Designing a minibinder against FAM136A

The target is protein FAM136A from flowering plants (Mesangiospermae), or possibly one domain of it: MEHTGSMEERVVTDRIRRKLEEVNAAAQKHLAGVQDHVNFTMQQAYFKCAYECFDRRRSQEGINNCVENCSVPVLSANNVVETEMAKFQERLNRSLMVCQDKFEAAKLQKLKTHATEELESCVNRSIDDSIRVLPHLVDQIKSSLSIN

The starting design is an 84-residue minibinder: SSSEFEKAIQKFLEEFKKASKSEGSEGVLIKALMMLNLLEQPIQFIKQMIKTNPDNKEELEKILKIFEEFEEEVMQLIEEVIKQ

Structure prediction before any mutation:
């Protein structure tokens, strides 16, 4: 009895795990261009800026301050990406909380078989909706970073 | 050292287990789903490191086993919530 039930719950749980892997892979895929831009183009610009700070007319403190200011765009870009991805994760978490609430409500109504099916469907829909947002989120990040 | 890293991971995982049990069943599913999501990247990273660092394979496999054992516990928790 419990062997069959445990197998069914494990299959559902494994499908949910695979769906969570899907959203993480999609996020990495959509962010790849932004990460490349920051790691190459913006870093290159930083070093060019920093190189030009070395001027015999500047004190060593003047050079250090100049170089420090050159890093602001890269640091700001990393902060924008981190902030927007945190918002993305928070929206996904809230959507999954709705799925949990619906599952618990269905269980109170003694509709257990239906409750499990609705849980998985809700989770899949939440993840699929989040994945569909990713291209638009990336466009927003690019706009914030002035990437064309 | 890797031994101190393993101890830190084990301590973190024990605190997570205690917090999950002491709160009862409220919010357990979402916390388990969030933890399952967070574990995916470290596990894949360690697996990749094993492929590229054969000299450190034994130590990396110990770390991987800790993460995989915790992932299995999270999977079982989700299964129990669904079964109820």
């Amino acid at each position: 009895m419990e062997h069959t039930g445990s197998m069914e719950e494990r299959v559902v749980t494994d499908r949910i795990r695979r769906k969570l892997e899907e959203v993480n892979a999609a996020a990495q895929k959509h962010l790849a261009g932004v990460q490349d831009h920051v790691n190459f183009t913006m870093q290159q610009a930083y070093f060019k800026c920093a190189y030009e700070c070395f001027d015999r007319r500047r004190s060593q403190e003047g050079i250090n301050n100049c170089v420090e200011n050159c890093s602001v765009p890269v640091l700001s870009a990393n902060n924008v990406v981190e902030t927007e991805m945190a918002k993305f994760q928070e929206r996904l978490n809230r959507s999954l909380m709705v799925c949990q609430d619906k599952f618990e409500a269905a269980k109170l109504q003694k509709l257990k078989t239906h409750a499990t099916e609705e849980l998985e469907s809700c989770v899949n829909r939440s993840i699929d909706d989040s994945i569909r947002v990713l291209p638009h989120l990336v466009d927003q990040i690019k706009s914030s970073l002035s990437i064309n | 050292s890797s031994s101190e890293f393993e101890k830190a991971i084990q301590k973190f995982l024990e605190e997570f287990k205690k917090a999950s049990k002491s709160e009862g069943s409220e919010g357990v599913l979402i916390k388990a789903l969030m933890m399952l999501n967070l574990l995916e990247q470290p596990i894949q990273f360690i697996k990749q490191m094993i492929k590229t660092n054969p000299d450190n394979k034994e130590e990396l496999e110990k770390i991987l086993k800790i993460f995989e054992e915790f992932e299995e516990e999270v999977m079982q928790l989700i299964e129990e919530v669904i079964k109820q």

The site is helical. On the target, it includes a charged stretch with E9, R10, D14, R17 and E21, and hydrophobic residues such as L20, L96, M97 and L119. The binder meets it with its second and third helices. All structures and binding outcomes here are computed, not measured. Each design makes replacements in the incumbent, the best sequence so far, and is compared with it.

Design 1. With N to G at position 37 and E to K at position 79, predicted affinity falls sharply. No reliable pose emerges. Glycine gives up the side chain that hydrogen bonds to target N24, while lysine puts a positive charge where glutamate paired with target R10. Either could be responsible.

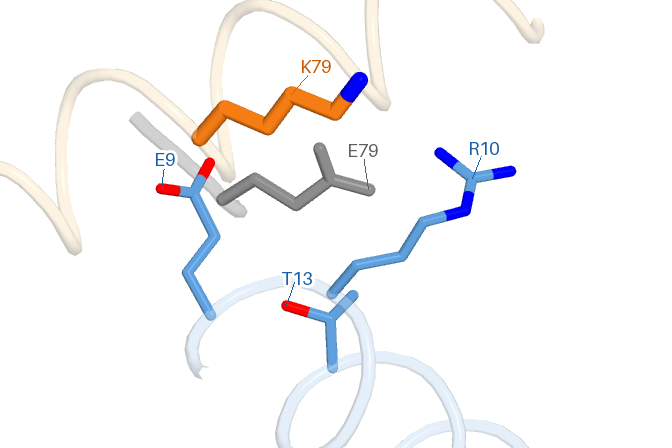
E to K at position 79 near target E9, R10 and T13, with the old side chain gray, the new one orange and target residues blue. Each close-up shows one of several predicted models, with close polar atoms joined by dashes; the discussion ignores those that don't recur across predictions.

Design 2. Replacing N with T at position 37 and K with A at position 83 is expected to hurt. Threonine still touches target L20 but loses the hydrogen bond to N24. Alanine preserves the contacts with target E9 and K112, so suspicion leans toward position 37.

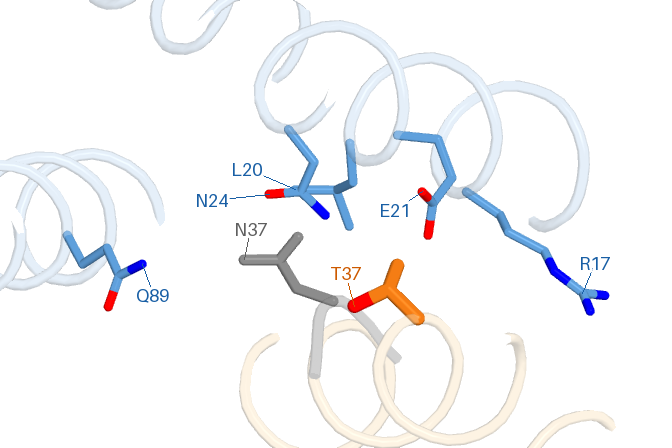
N to T at position 37, with target L20, N24 and Q89.

Design 3. After N to S at position 37 and M to E at position 75, predicted binding is reduced. Serine still bonds to target N24, but glutamate trades methionine's broad packing on target R10, T13, D14 and R17 for a salt bridge to R17. The pose shifts, and binder L29 leaves target L119.

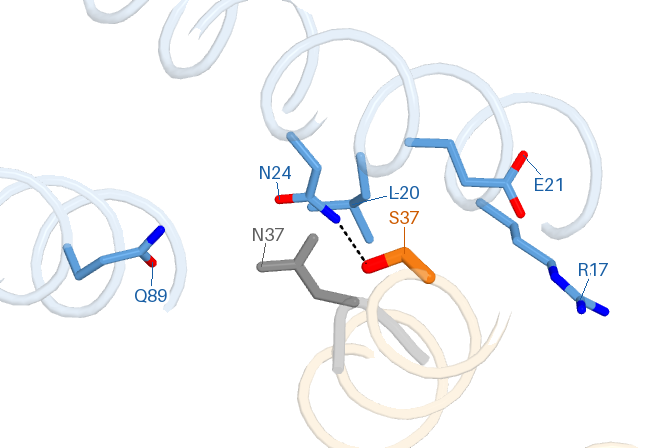
N to S at position 37, with target L20, E21 and N24.

Design 4. E to H at position 40 and E to N at position 79 are predicted to diminish binding greatly. Histidine keeps the contact with target E21. Asparagine hydrogen bonds to target T13 but cannot form the salt bridge to R10, a plausible cost. Binder L36 and N37 also lose target L20.

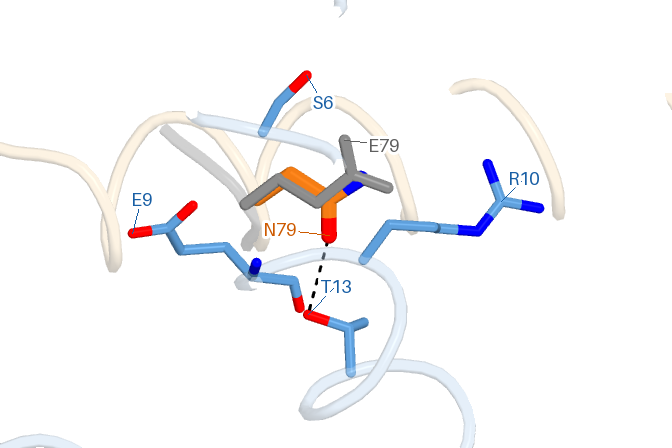
E to N at position 79, with target E9, R10 and T13.

Design 5. E to K at position 40 comes with E to S at position 72, and predicted affinity plunges. Lysine might seem a good match for target E21, but there is no dependable pose to inspect. Serine removes another acidic partner of target R10, which may matter more.

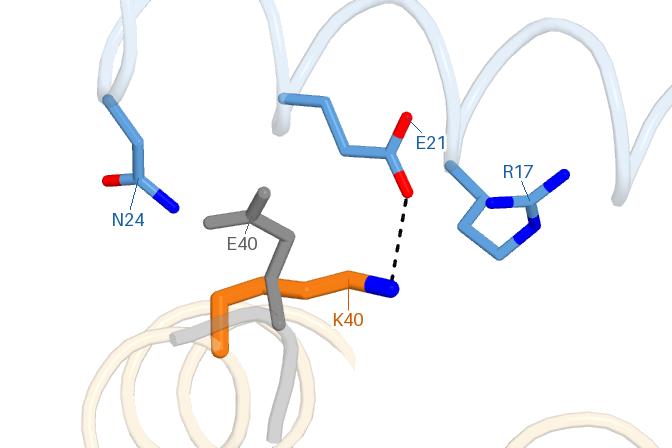
E to K at position 40, with target R17, E21 and N24.

Design 6. With L to M at position 33 and E to Q at position 40, predicted binding is improved. Position 33 only grazes the target before and after. Glutamine extends position 40's packing from target E21 to L20 and N24, and binder Q41 now touches N24 too. Removing a negative charge beside E21 while keeping the side chain's length probably helps, though neither replacement is tested alone. This becomes the incumbent.

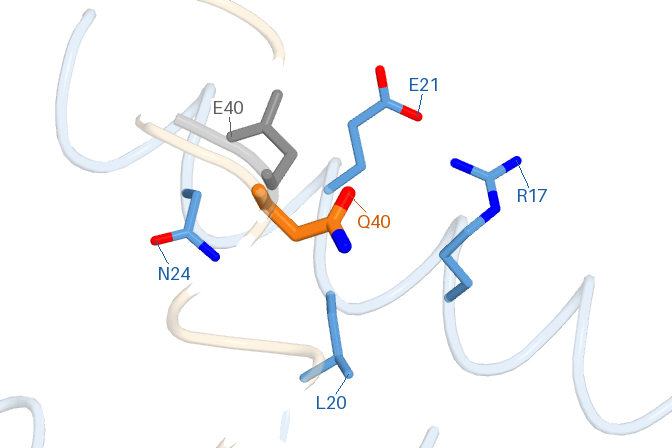
E to Q at position 40, with target L20, E21 and N24.

Design 7. F to L at position 16 and Q to M at position 44 are predicted to boost binding. Position 16, in the binder's first helix, has no lasting target contact either way. Where glutamine only brushed target E21, methionine lies against N24, A25 and Q28. That added packing is the likelier explanation, and both replacements carry forward in the new incumbent.

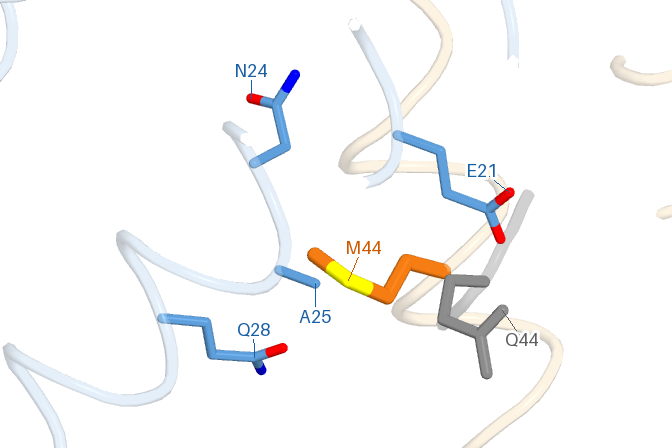
Q to M at position 44, with target E21, N24, A25 and Q28.

Design 8. Predicted affinity falls with E to S at position 26 and N to S at position 37. Position 26, in a binder loop, makes only faint new contacts. At 37, serine holds on to target N24 but loses asparagine's packing on L20 and its hydrogen bond to Q89, perhaps because it is too short.

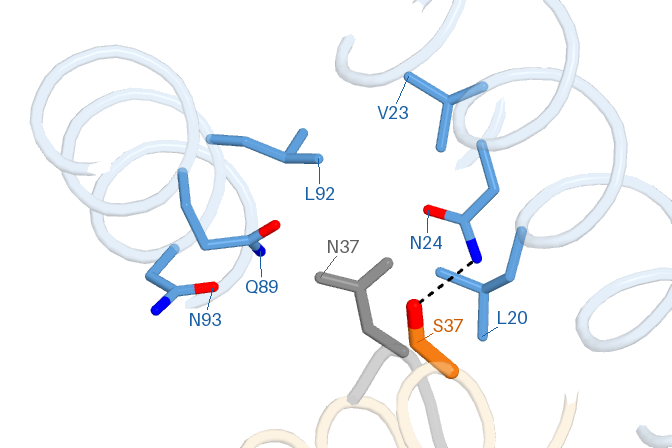
N to S at position 37, with target L20, N24 and Q89.

Design 9. M to Q at position 34 and I to L at position 82 leave predicted binding essentially unchanged. Glutamine rests on target N93 as methionine did. Leucine keeps target E9 and exchanges T116 and L119 for V12 and F103, apparently an even trade. The incumbent stays.

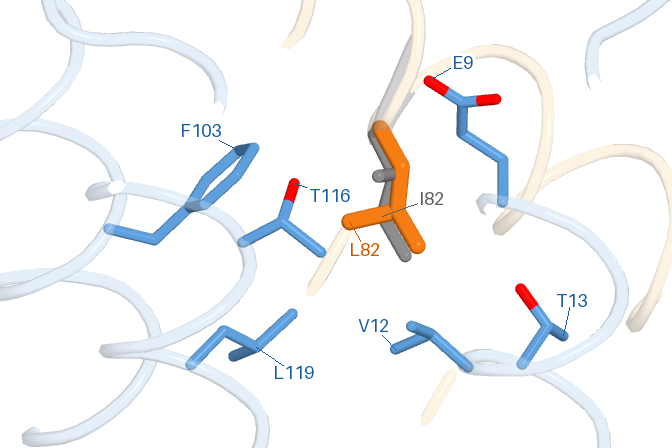
I to L at position 82, with target E9, V12, F103, T116 and L119.

Design 10. E to S at position 26 and I to A at position 30 make little difference to predicted affinity, so neither is kept. Alanine loses target L96 but retains M97 and the backbone hydrogen bond to Q100. Binder M33 and M34 pick up target L96 and M97, possibly compensating. Serine 26 seems tolerable here, which points to position 37 in design 8.

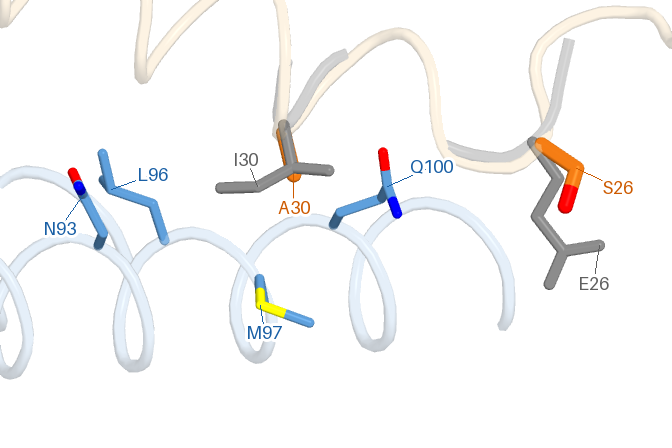
I to A at position 30 and E to S at position 26, with target L96, M97 and Q100.

Design 11. I to V at position 30 plus L to M at position 36 is expected to hurt. Valine keeps isoleucine's contacts. Methionine stays on target R17 but swaps L20 for I16, and binder N37 loses its bond to target Q89. Since even alanine appears acceptable at 30, position 36 is the likelier cause.

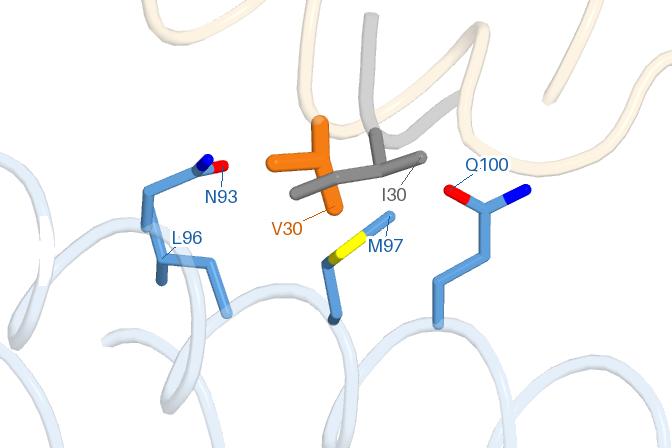
I to V at position 30, with target L96, M97 and Q100.

Design 12. With M to G at position 33 and E to Q at position 72, predicted binding is severely reduced. No credible pose is found. Methionine only skimmed target L20, L96 and V123, but glycine may destabilize the binder's helix, and glutamine lacks the charge that paired with target R10.

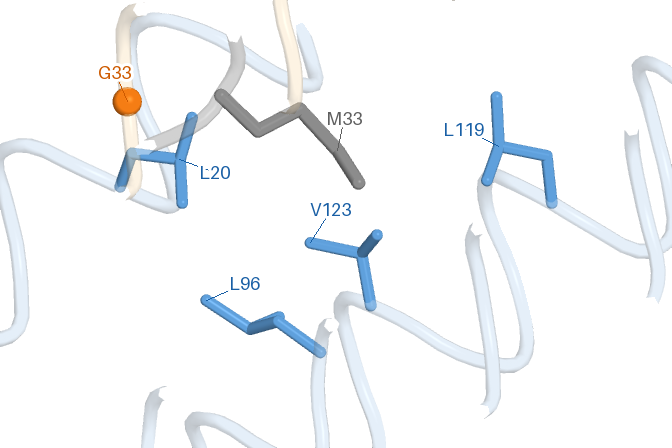
M to G at position 33, with target L20, L96 and V123.

Design 13. M to P at position 34 and Q to N at position 40 send predicted affinity far down. Proline still touches target N93 but tends to distort helices, and nearby binder L29 loses its packing on target Q100, F103 and L119. The shorter asparagine bonds to target N24 but no longer reaches L20.

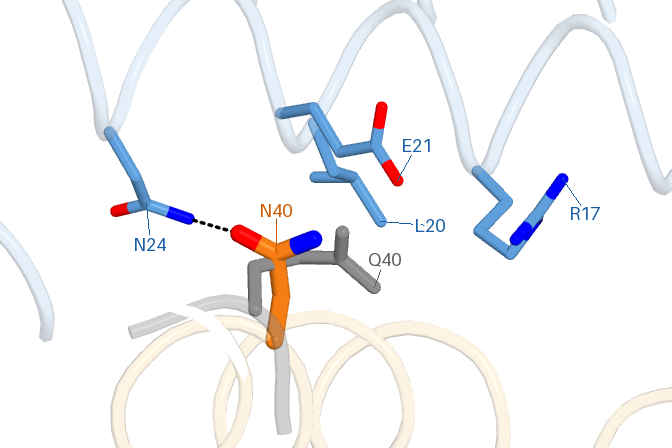
Q to N at position 40, with target L20, E21 and N24.

Design 14. E to H at position 79 and I to E at position 82 are expected to hurt badly. The binder adopts another pose, with histidine making no stable contact and glutamate pairing with target R17. Losing both the salt bridge to target R10 and the packing on T116 and L119 may unseat the binder's third helix.

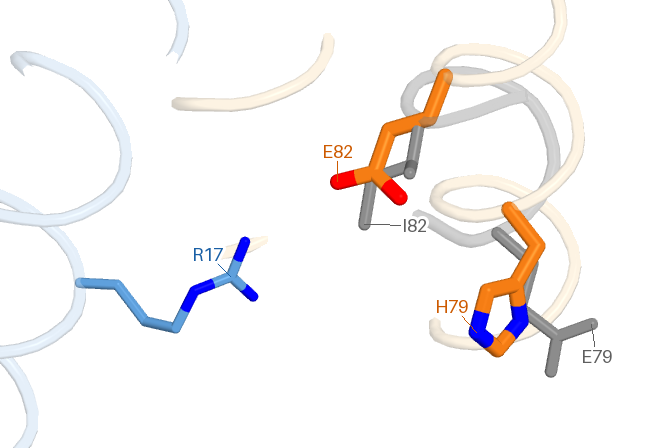
I to E at position 82 and E to H at position 79, with target R17 and the old binder laid onto the new pose.

Design 15. Given I to L at position 30 and K to M at position 83, predicted binding is about the same. Leucine reproduces isoleucine's contacts. Methionine adds target S6 and keeps E9 and the backbone bond to K112, suggesting that lysine's charge is dispensable. The incumbent stands.

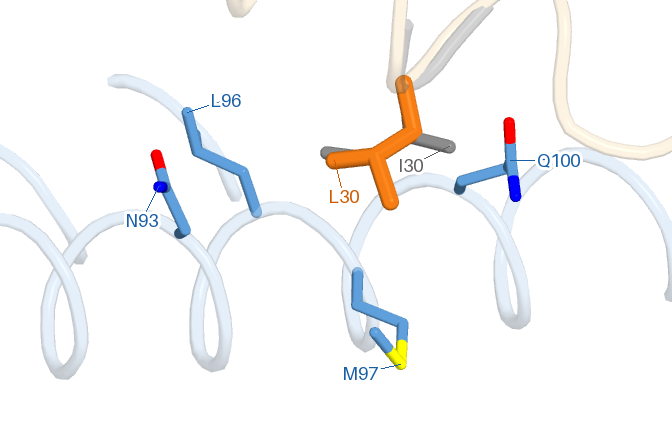
I to L at position 30, with target L96, M97 and Q100.

Design 16. L to E at position 29 and E to Q at position 79 are predicted to diminish binding substantially. Glutamate gives up packing on target Q100, F103 and L119 and sits near the like charge of E104. Glutamine still packs on target E9, R10 and T13, but without the salt bridge. Both could contribute.

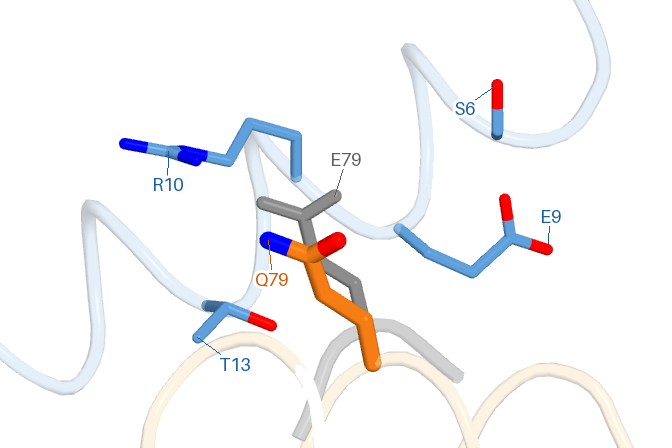
E to Q at position 79, with target E9, R10 and T13.

Design 17. After M to L at position 33 and L to W at position 36, predicted affinity falls steeply. The pose changes: leucine lands on target I16 and R17, while tryptophan contacts L20 and E21 in place of R17 and L20. The starting design also has leucine at 33, so tryptophan's bulk is the stronger suspect.

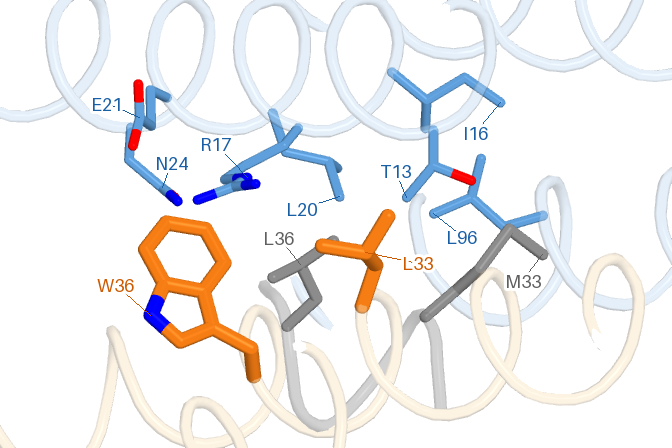
M to L at position 33 and L to W at position 36, with target I16, R17, L20 and E21.

The best overall is design 7, with a confidently modelled interface and predicted binding far better than the start. It carries L16, M33, Q40 and M44: SSSEFEKAIQKFLEELKKASKSEGSEGVLIKAMMMLNLLQQPIMFIKQMIKTNPDNKEELEKILKIFEEFEEEVMQLIEEVIKQ

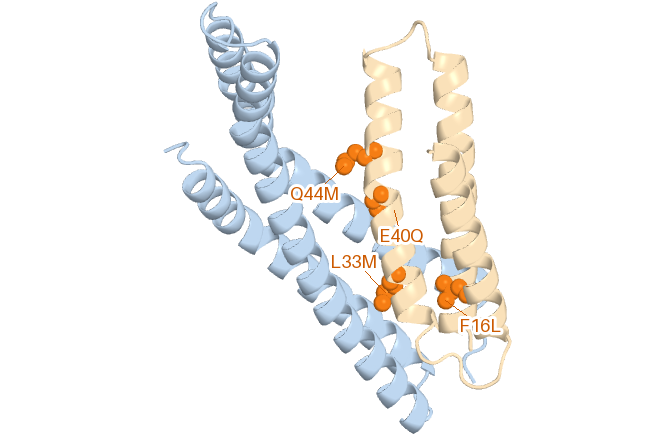
The final complex, with the target pale blue, the binder pale orange and side chains that differ from the start as orange spheres.

What does this target want? Replacements come in pairs, so single-position preferences are inferences. On the binder's second helix, the predictions favor leucine at 29 against target F103 and L119, leucine at 36 against R17 and L20, and asparagine at 37 bonding to N24 and Q89. They also favor a long, neutral glutamine at 40 beside target E21, and methionine at 44 over A25 and Q28.

On the third helix, they favor glutamates at 72 and 79 flanking target R10, methionine at 75 across T13 and R17, and isoleucine or leucine at 82. Binder positions 30, 34 and 83 look more forgiving, with the backbone supplying the hydrogen bonds at 30 and 83.

The predictions argue against removing the acids that face target R10, putting charge at binder positions 29, 75 or 82, crowding position 36, and placing glycine or proline within the second helix.